A tyrosine flanked by an aspartate and a glutamate marks this binding site. It sits in a loop of the target, a bacterial protein annotated as a putative ATP-dependent zinc protease domain-containing protein, and the binder is a nanobody. Every structure and verdict here comes from computation, with no affinity measured.

Target: MSWRLLLLLSILLGSSQAQAVPNSPSPCQEKIIIQAVEPVVLLGKPQVKILARIDTGATLSSIDADLAQRLGFKTPIRQTTVRNAHGISHRQVVKIPFLIKGLKREAEFTLAERSQLDYEVLLGRTSLKGFLVDPGSVSQP

Starting nanobody: QVQLQESGGGLVQPGGSLRLSCAASGSTSGISIMGWYRQPPGKQREWVATISYGLIAKYADSVKGRFAISRDNAKNTVYLQMNDLKPEDTAVYYCNAKRLDRESWGQGTQVTVSS

A model of the two together, with the target as the first chain:
């Protein structure tokens, strides 16, 4: 009658301590989820809807230089150095206003040769603040 | 896995016109660039035209002013209107689609321009 009661008491004590922890997760604020590819509207002249690659491995966003020029994004605000698999390059930087998920943003974009790449626009981390990124899907807006 | 189906090739006299179509199926969301390449007899495949999701078209110099690329995003279909065809336009024409870091190619459609 004695030793089985001691085992039950130790299990109950472990369980009650585990349940006493949670003060209050506040309700999480809902954050907008974006996918590996997202439609964006570049707010140039003219405005253009394009598919952007979402790249959490890149710091800065980039855009095809010819596309930027066609849309009127031609005034560099600075030059920067970009390291990639092909080495180091120096690129001009422009500011570009755009819509993503209905939200208006403005970010700095490096001008790059992207005509041979799958996506003319890449959004890096500086353009992604406030979003949750789901890298596993392409086709779910 | 994007599948591409070309149509519209054939035999035409110099100065004639043809319209090529290419319908994409399968995992078509996220296709940013669609385009046309061609392989003339005994030569390497060469770029002809591309069009972005935003309908911005680019052309090889040899076809500017004669060819027009267009795209219907709702149908996942790209078109190539070929006008003022010349014997040097004779080739197998391939549809191409770029999605993420991958390319998909059609099987090709023969265009022959011969008097």
């Amino acid at each position: 009658m004695s030793w089985r009661l001691l085992l039950l008491l130790s299990i109950l004590l472990g369980s009650s301590q585990a349940q006493a922890v949670p003060n209050s997760p506040s309700p999480c604020q809902e954050k907008i989820i974006i996918q590996a590819v997202e439609p964006v509207v570049l707010l140039g002249k003219p405005q253009v809807k394009i598919l952007a690659r979402i790249d959490t491995g890149a710091t800065l966003s980039s855009i095809d230089a010819d596309l930027a020029q066609r849309l009127g994004f031609k005034t560099p605000i600075r030059q920067t150095t970009v390291r990639n698999a092909h080495g180091i390059s120096h690129r001009q930087v422009v500011k570009i206003p755009f819509l993503i998920k209905g939200l208006k943003r403005e970010a700095e974009f490096t001008l790059a040769e992207r005509s041979q790449l799958d996506y003319e626009v890449l959004l890096g981390r500086t353009s992604l603040k406030g979003f949750l990124v789901d890298p596993g899907s392409v086709s779910q807006p | 896995q994007v599948q591409l189906q070309e149509s519209g090739g054939g035999l035409v006299q110099p100065g004639g016109s043809l319209r090529l179509s290419c319908a994409a199926s399968g995992s078509t969301s996220g296709i940013s660039i669609m385009g046309w390449y061609r392989q003339p007899p005994g030569k390497q495949r060469e770029w002809v035209a591309t069009i972005s999701y935003g309908l911005i078209a680019k052309y090889a110099d040899s076809v500017k002013g004669r060819f027009a690329i267009s795209r219907d995003n709702a149908k996942n279909t790209v078109y190539l209107q070929m006008n003022d065809l010349k014997p040097e336009d004779t080739a197998v024409y391939y549809c191409n689609a770029k999605r993420l870091d991958r390319e998909s190619w059609g099987q090709g459609t023969q265009v022959t321009v011969s008097s």

Numbering runs sequentially along each chain, with no antibody scheme. The nanobody's three binding loops, CDR1 to CDR3, gather around that tyrosine, Tyr119, and CDR2 reaches a nearby strand and helix. Each step makes one swap in the template, the best design so far.

## Step 1: D101W

Problem: In CDR3, Asp101 forms a salt bridge with the target's Arg53 but lies near the like-charged Asp118. What does tryptophan do here?

Solution: The swap is predicted to be neutral, so the template stays. Trp101 gives up the salt bridge, and its backbone hydrogen-bonds to Asp118. Losing an attraction and a repulsion together may roughly cancel out.

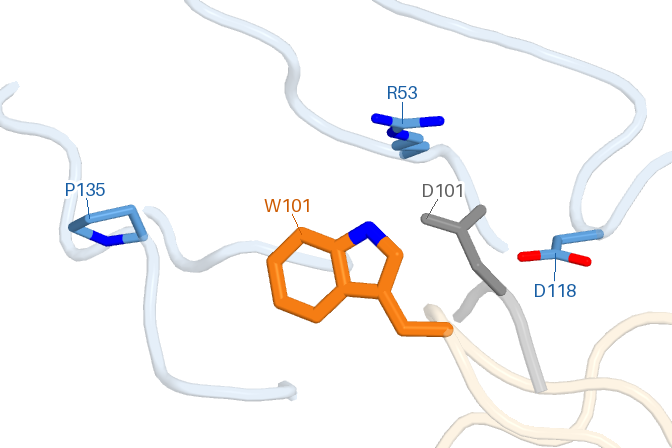
D101W near the target's Arg53 and Asp118, with the old side chain gray, the new one orange and target residues blue. Throughout, dashed lines are the polar contacts of just the one model drawn; the text follows the consensus of the predictions, so the two can differ.

## Step 2: L100K

Problem: Leu100 in CDR3 rests against the target's Val138 and makes a backbone hydrogen bond to Tyr119. How does lysine compare?

Solution: It is predicted to be severely damaging and is dropped. No reliable binding arrangement emerges. Plausibly, a charge is costly to bury where leucine meets a greasy valine.

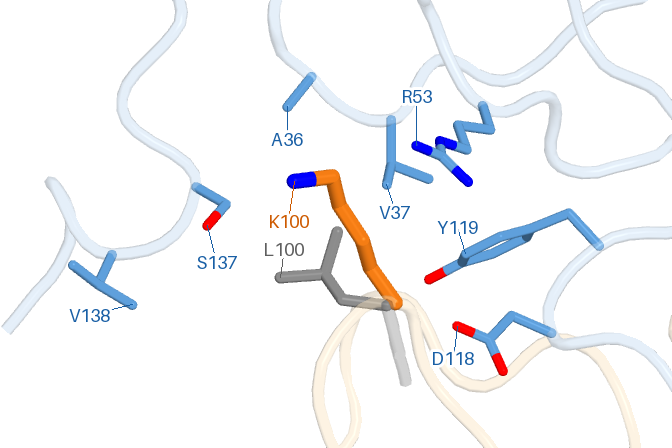
L100K with the target's Val37, Arg53, Tyr119 and Val138.

## Step 3: D101H

Problem: What if histidine replaces the binder's Asp101, between the target's Arg53 and Asp118?

Solution: The change is predicted to be harmless, without displacing the template. As with tryptophan, the salt bridge gives way to a backbone hydrogen bond to Asp118, and the binder's Lys98 loses its bond to Gln116. The trade appears even.

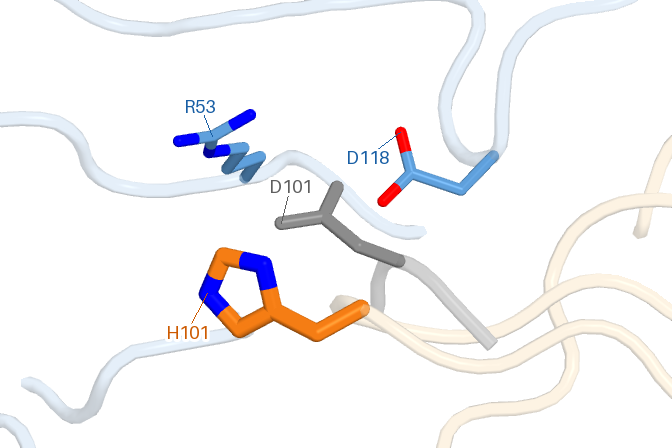
D101H beside the target's Arg53 and Asp118.

## Step 4: K98N

Problem: Lys98 in CDR3 hydrogen-bonds to the backbone of the target's Gln116 and lies against Asp118. What happens with asparagine?

Solution: The variant is less likely to bind, by the model, and is set aside. Its placement on the target is uncertain. Asparagine may be too short to reach, and it offers no positive charge to complement Asp118.

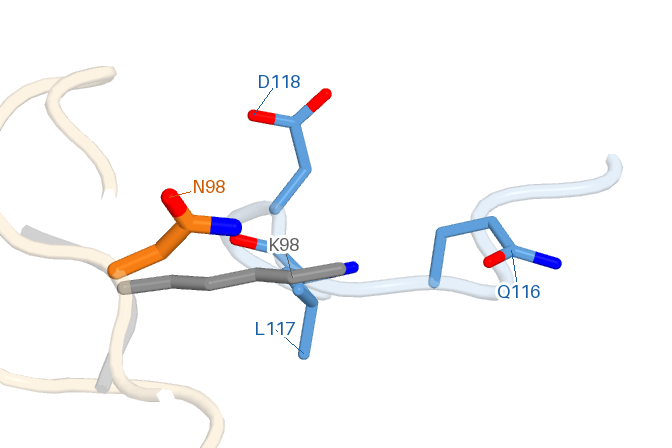
K98N alongside the target's Gln116, Leu117 and Asp118.

## Step 5: L100R

Problem: How does arginine fare in place of the binder's Leu100, which touches the target's Val138 and Tyr119?

Solution: The prediction is deleterious, though less so than for lysine, and leucine stays. Again there is no trustworthy structure to inspect. Both results suggest that positive charge suits this spot poorly.

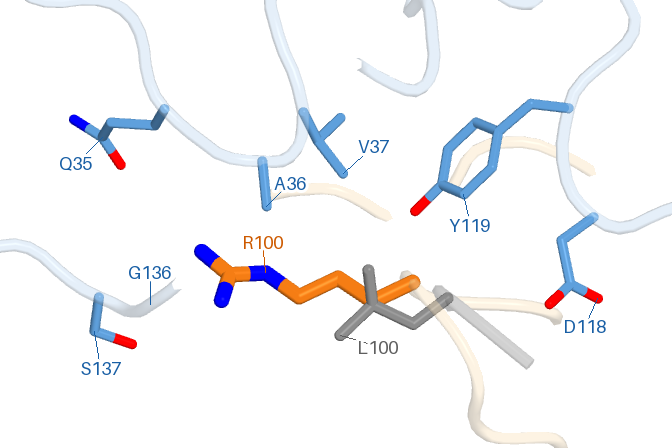
L100R with the target's Ala36, Val37, Asp118 and Tyr119.

## Step 6: D101G

Problem: Glycine removes the side chain of the binder's Asp101, and with it the salt bridge to the target's Arg53 and the charge near Asp118. What is the net effect?

Solution: D101G is predicted to stabilize the complex and joins the template. Gly101 makes a backbone hydrogen bond to Asp118, while a few contacts elsewhere fade. Tryptophan and histidine made that bond too, so the gain may come from shedding the charge without adding a bulky ring.

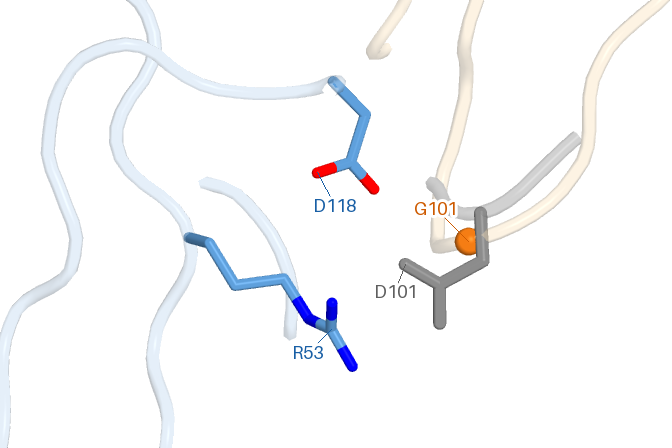
D101G next to the target's Arg53 and Asp118.

## Step 7: L100K

Problem: The binder's Leu100 now leans on the target's Val37 and Arg53, keeping its backbone bond to Tyr119. How does lysine do in this setting?

Solution: Once more it is predicted to be very harmful and is discarded. The model finds no convincing fit. A charge between a valine and a positive arginine is probably unwelcome on both sides.

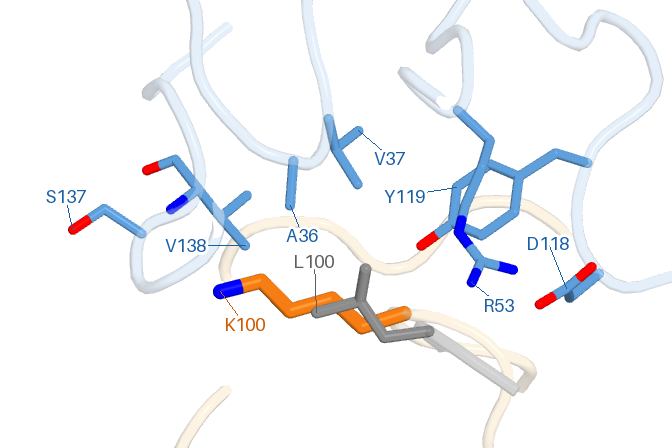
L100K overlaid on the template's pose, with the target's Val37, Arg53 and Tyr119.

## Step 8: R99M

Problem: Arg99 in CDR3 only grazes the target's Asp118, Tyr119 and Val138. What does methionine change?

Solution: It is predicted to destabilize the complex, so arginine remains. Met99 just brushes Asp118 and Tyr119. The binder's Lys98 loses its hydrogen bond to Gln116, but that also happened in neutral swaps, so the contacts leave this result unexplained.

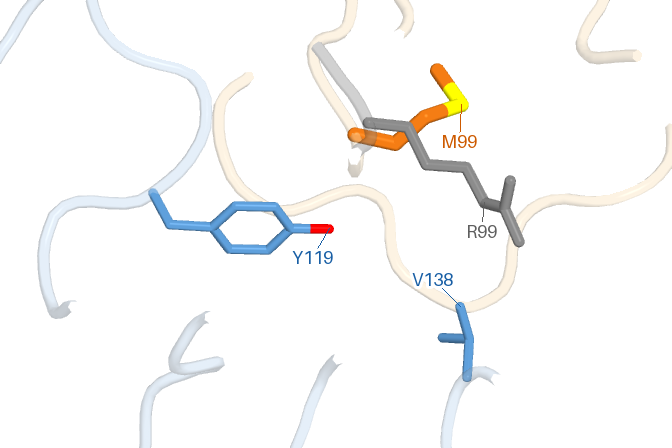
R99M near the target's Tyr119 and Val138.

## Step 9: S52G

Problem: Ser52 in CDR2 hydrogen-bonds to the target's Glu120. What follows if it becomes glycine?

Solution: The swap is predicted to be advantageous and is carried forward. Gly52 hardly reaches Glu120, but the binder's Ile33 now meets Tyr119, Ile56 regains Leu67, and Lys58 trades a salt bridge with Asp66 for one with Glu113. Extra room or flexibility may let these neighbors settle better, outweighing the lost bond.

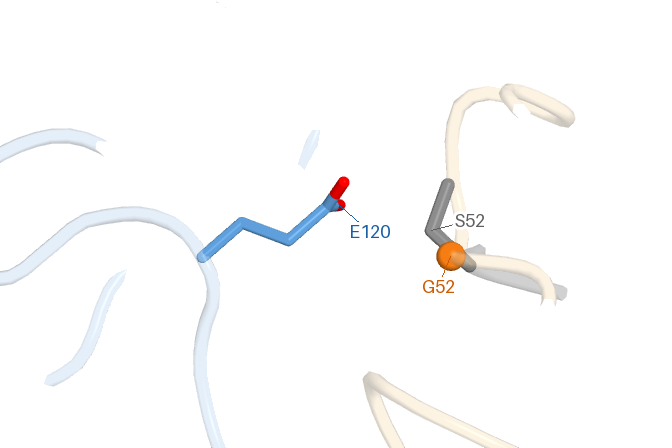
S52G opposite the target's Glu120.

## Step 10: G30L

Problem: Gly30 in CDR1 makes a backbone hydrogen bond to the target's Tyr119. What is the effect of leucine here?

Solution: This variant is far less likely to bind, by the model, and glycine stays. Leu30 touches Val37, Leu51, Val138, Ser139 and Pro141, but the bond to Tyr119 disappears, and the binder's Ile33 loses contact with Asp118 and Tyr119. In this template, accommodating leucine seems to pull CDR1 off the target's loop.

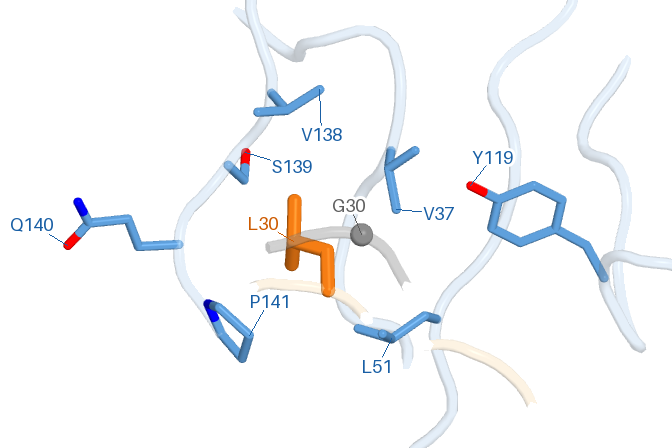
G30L among the target's Val37, Leu51, Tyr119, Val138 and Pro141.

## Step 11: S32G

Problem: Ser32, also in CDR1, sits against the target's Tyr119. How does glycine compare?

Solution: The prediction is beneficial, and S32G enters the template. Gly32 itself makes little contact, but the binder's neighboring Ile33 gains a backbone-to-backbone hydrogen bond with Asp118 and reaches Ser115. Trimming the serine probably lets the two main chains fit together more closely.

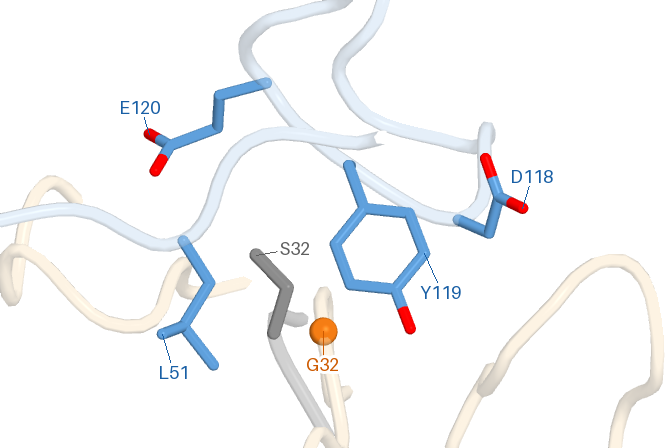
S32G beside the target's Asp118, Tyr119 and Glu120.

## Step 12: K58R

Problem: Lys58 in CDR2 forms salt bridges with the target's Asp64 and Glu113 and touches Asp66 and Ser115. What does arginine make of this acidic patch?

Solution: It is predicted to be tolerated, with no gain, so lysine is kept. Arg58 adds a salt bridge to Asp66, while the binder's Thr50 loses its hydrogen bond to the Ser115 backbone. Either long, positive side chain appears to serve.

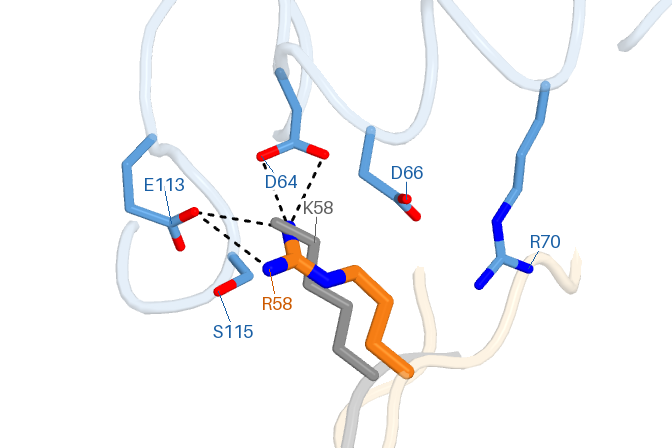
K58R facing the target's Asp64, Asp66, Glu113 and Ser115.

## Step 13: G101N

Problem: The binder's Gly101 meets the target through a backbone hydrogen bond to Asp118. What happens when it becomes asparagine?

Solution: The predicted effect is neutral, and the template is unchanged. Asn101 keeps that bond and adds one to Arg53. Asparagine resembles an uncharged aspartate, which supports the idea that this position favors something compact without negative charge.

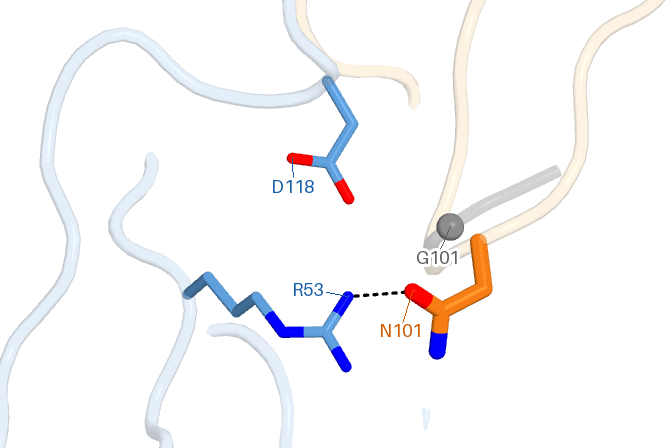
G101N with the target's Arg53 and Asp118.

## Step 14: I56F

Problem: Ile56 in CDR2 lies against Leu67 and Arg70 on the target's helix. How does phenylalanine fare there?

Solution: It is predicted to be helpful, and this design becomes the template. Phe56 keeps both contacts and extends to Leu71 and to Val48 on a nearby strand. The broad ring likely covers more of the hydrophobic surface between helix and strand.

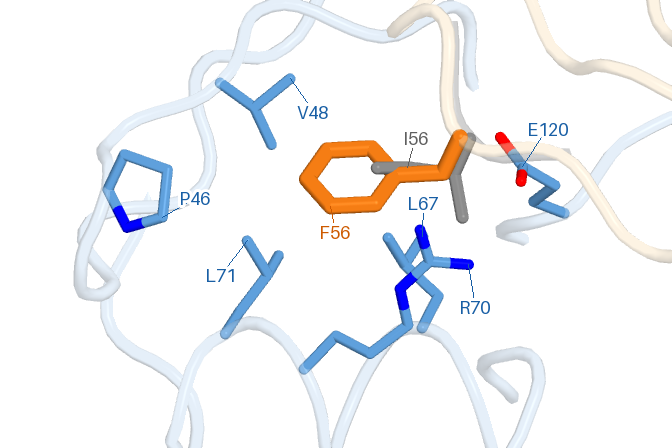
I56F with the target's Val48, Leu67, Arg70 and Leu71.

## Step 15: R99F

Problem: The binder's Arg99 now only skims the target's Tyr119 and Val138. What does an aromatic ring do in its place?

Solution: Phenylalanine is predicted to be harmless but no better, and is not adopted. It makes only glancing contact with Asp118 and Tyr119, so it apparently finds little surface to cover.

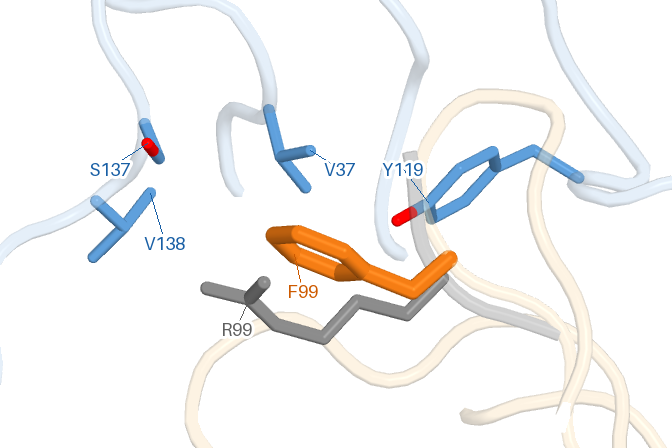
R99F near the target's Val37, Tyr119 and Val138.

## Step 16: R99Q

Problem: What about polar, uncharged glutamine for the binder's Arg99, at the fringe of the target's Tyr119 and Val138?

Solution: The variant is about as likely to bind, by the model, and arginine stays. Gln99 scarcely touches Asp118 and Tyr119. This template seems indifferent to the charge here, although methionine's cost in an earlier one remains a puzzle.

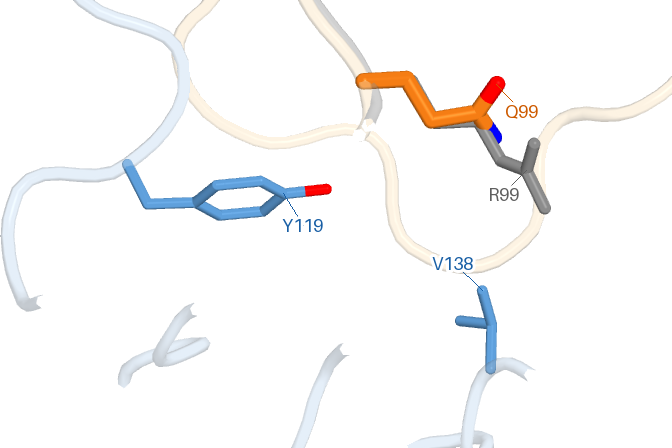
R99Q near the target's Tyr119 and Val138.

## Step 17: L100M

Problem: The binder's Leu100 nestles against the target's Ala36 and Val37, its backbone still bonded to Tyr119. How does methionine compare?

Solution: The swap is predicted to be tolerated, leaving the template as it is. Met100 keeps the backbone bond and shifts its side-chain contact to Val138. Unlike lysine and arginine, it preserves the nonpolar character this patch seems to prefer.

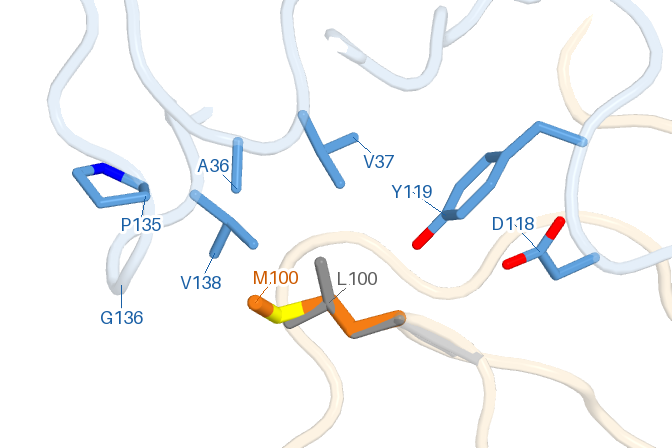
L100M with the target's Ala36, Val37, Tyr119 and Val138.

## Step 18: G30L

Problem: The binder's Gly30 still makes its backbone bond to the target's Tyr119, in a template that has since acquired S32G and I56F. What does leucine do now?

Solution: This time it is predicted to be neutral, and glycine is retained. Leu30 touches Val37 while preserving the bond to Tyr119. Nearby Gly32 may give CDR1 the slack to accommodate it, though neither intervening swap was tested separately for this effect.

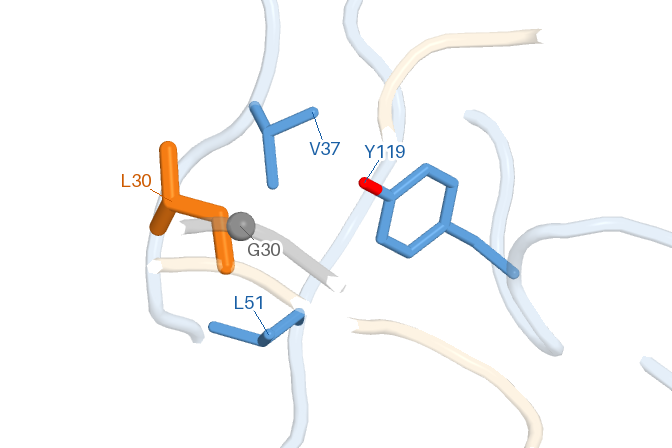
G30L with the target's Val37, Leu51 and Tyr119.

## The resulting design

The best design overall carries S32G, S52G, I56F and D101G. It is predicted to be far more likely to bind than the starting nanobody, and its interface is modelled with confidence.

Final nanobody: QVQLQESGGGLVQPGGSLRLSCAASGSTSGIGIMGWYRQPPGKQREWVATIGYGLFAKYADSVKGRFAISRDNAKNTVYLQMNDLKPEDTAVYYCNAKRLGRESWGQGTQVTVSS

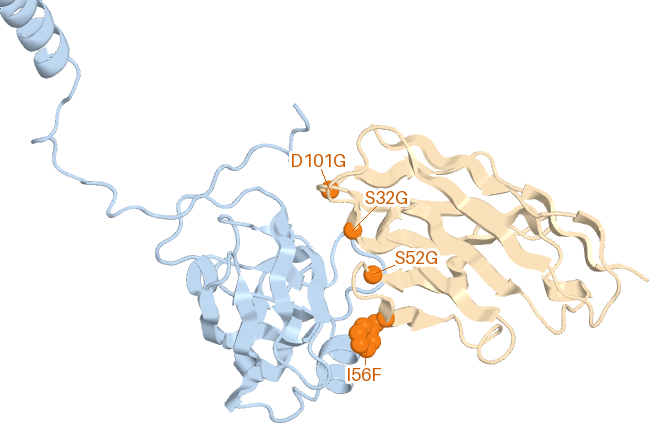
The whole final complex, with the target pale blue, the binder pale orange and side chains that differ from the start as orange spheres.

## What this target wants

The predictions favor a close main-chain fit around the target's loop from Ser115 to Glu120. The backbones of binder residues 30 and 100 hydrogen-bond to Tyr119, and those of 33 and 101 to Asp118. The binder's Ile33 and Lys98 lie along this loop, while its Thr50 bonds to Ser115 and its framework residues Tyr37 and Trp47 meet Gln116. Glycine is favored over serine at binder positions 32 and 52, and a compact, uncharged residue at 101.

Around that core, the model prefers side chains matched to each patch. Binder position 56 favors phenylalanine against the target's Val48, Leu67, Arg70 and Leu71, with the binder's Tyr53 covering the strand from Lys49 to Leu51. Position 58 takes lysine or arginine toward the acidic patch around Glu113, and position 100 takes leucine or methionine near the target's valines.

The predictions argue against positive charge at binder position 100 and against shortening Lys98 to asparagine. Position 99 offered no gain, and methionine there was predicted to hurt. Bulk at position 30 is risky, being tolerated only in the template where the backbone bond to the target's Tyr119 survived.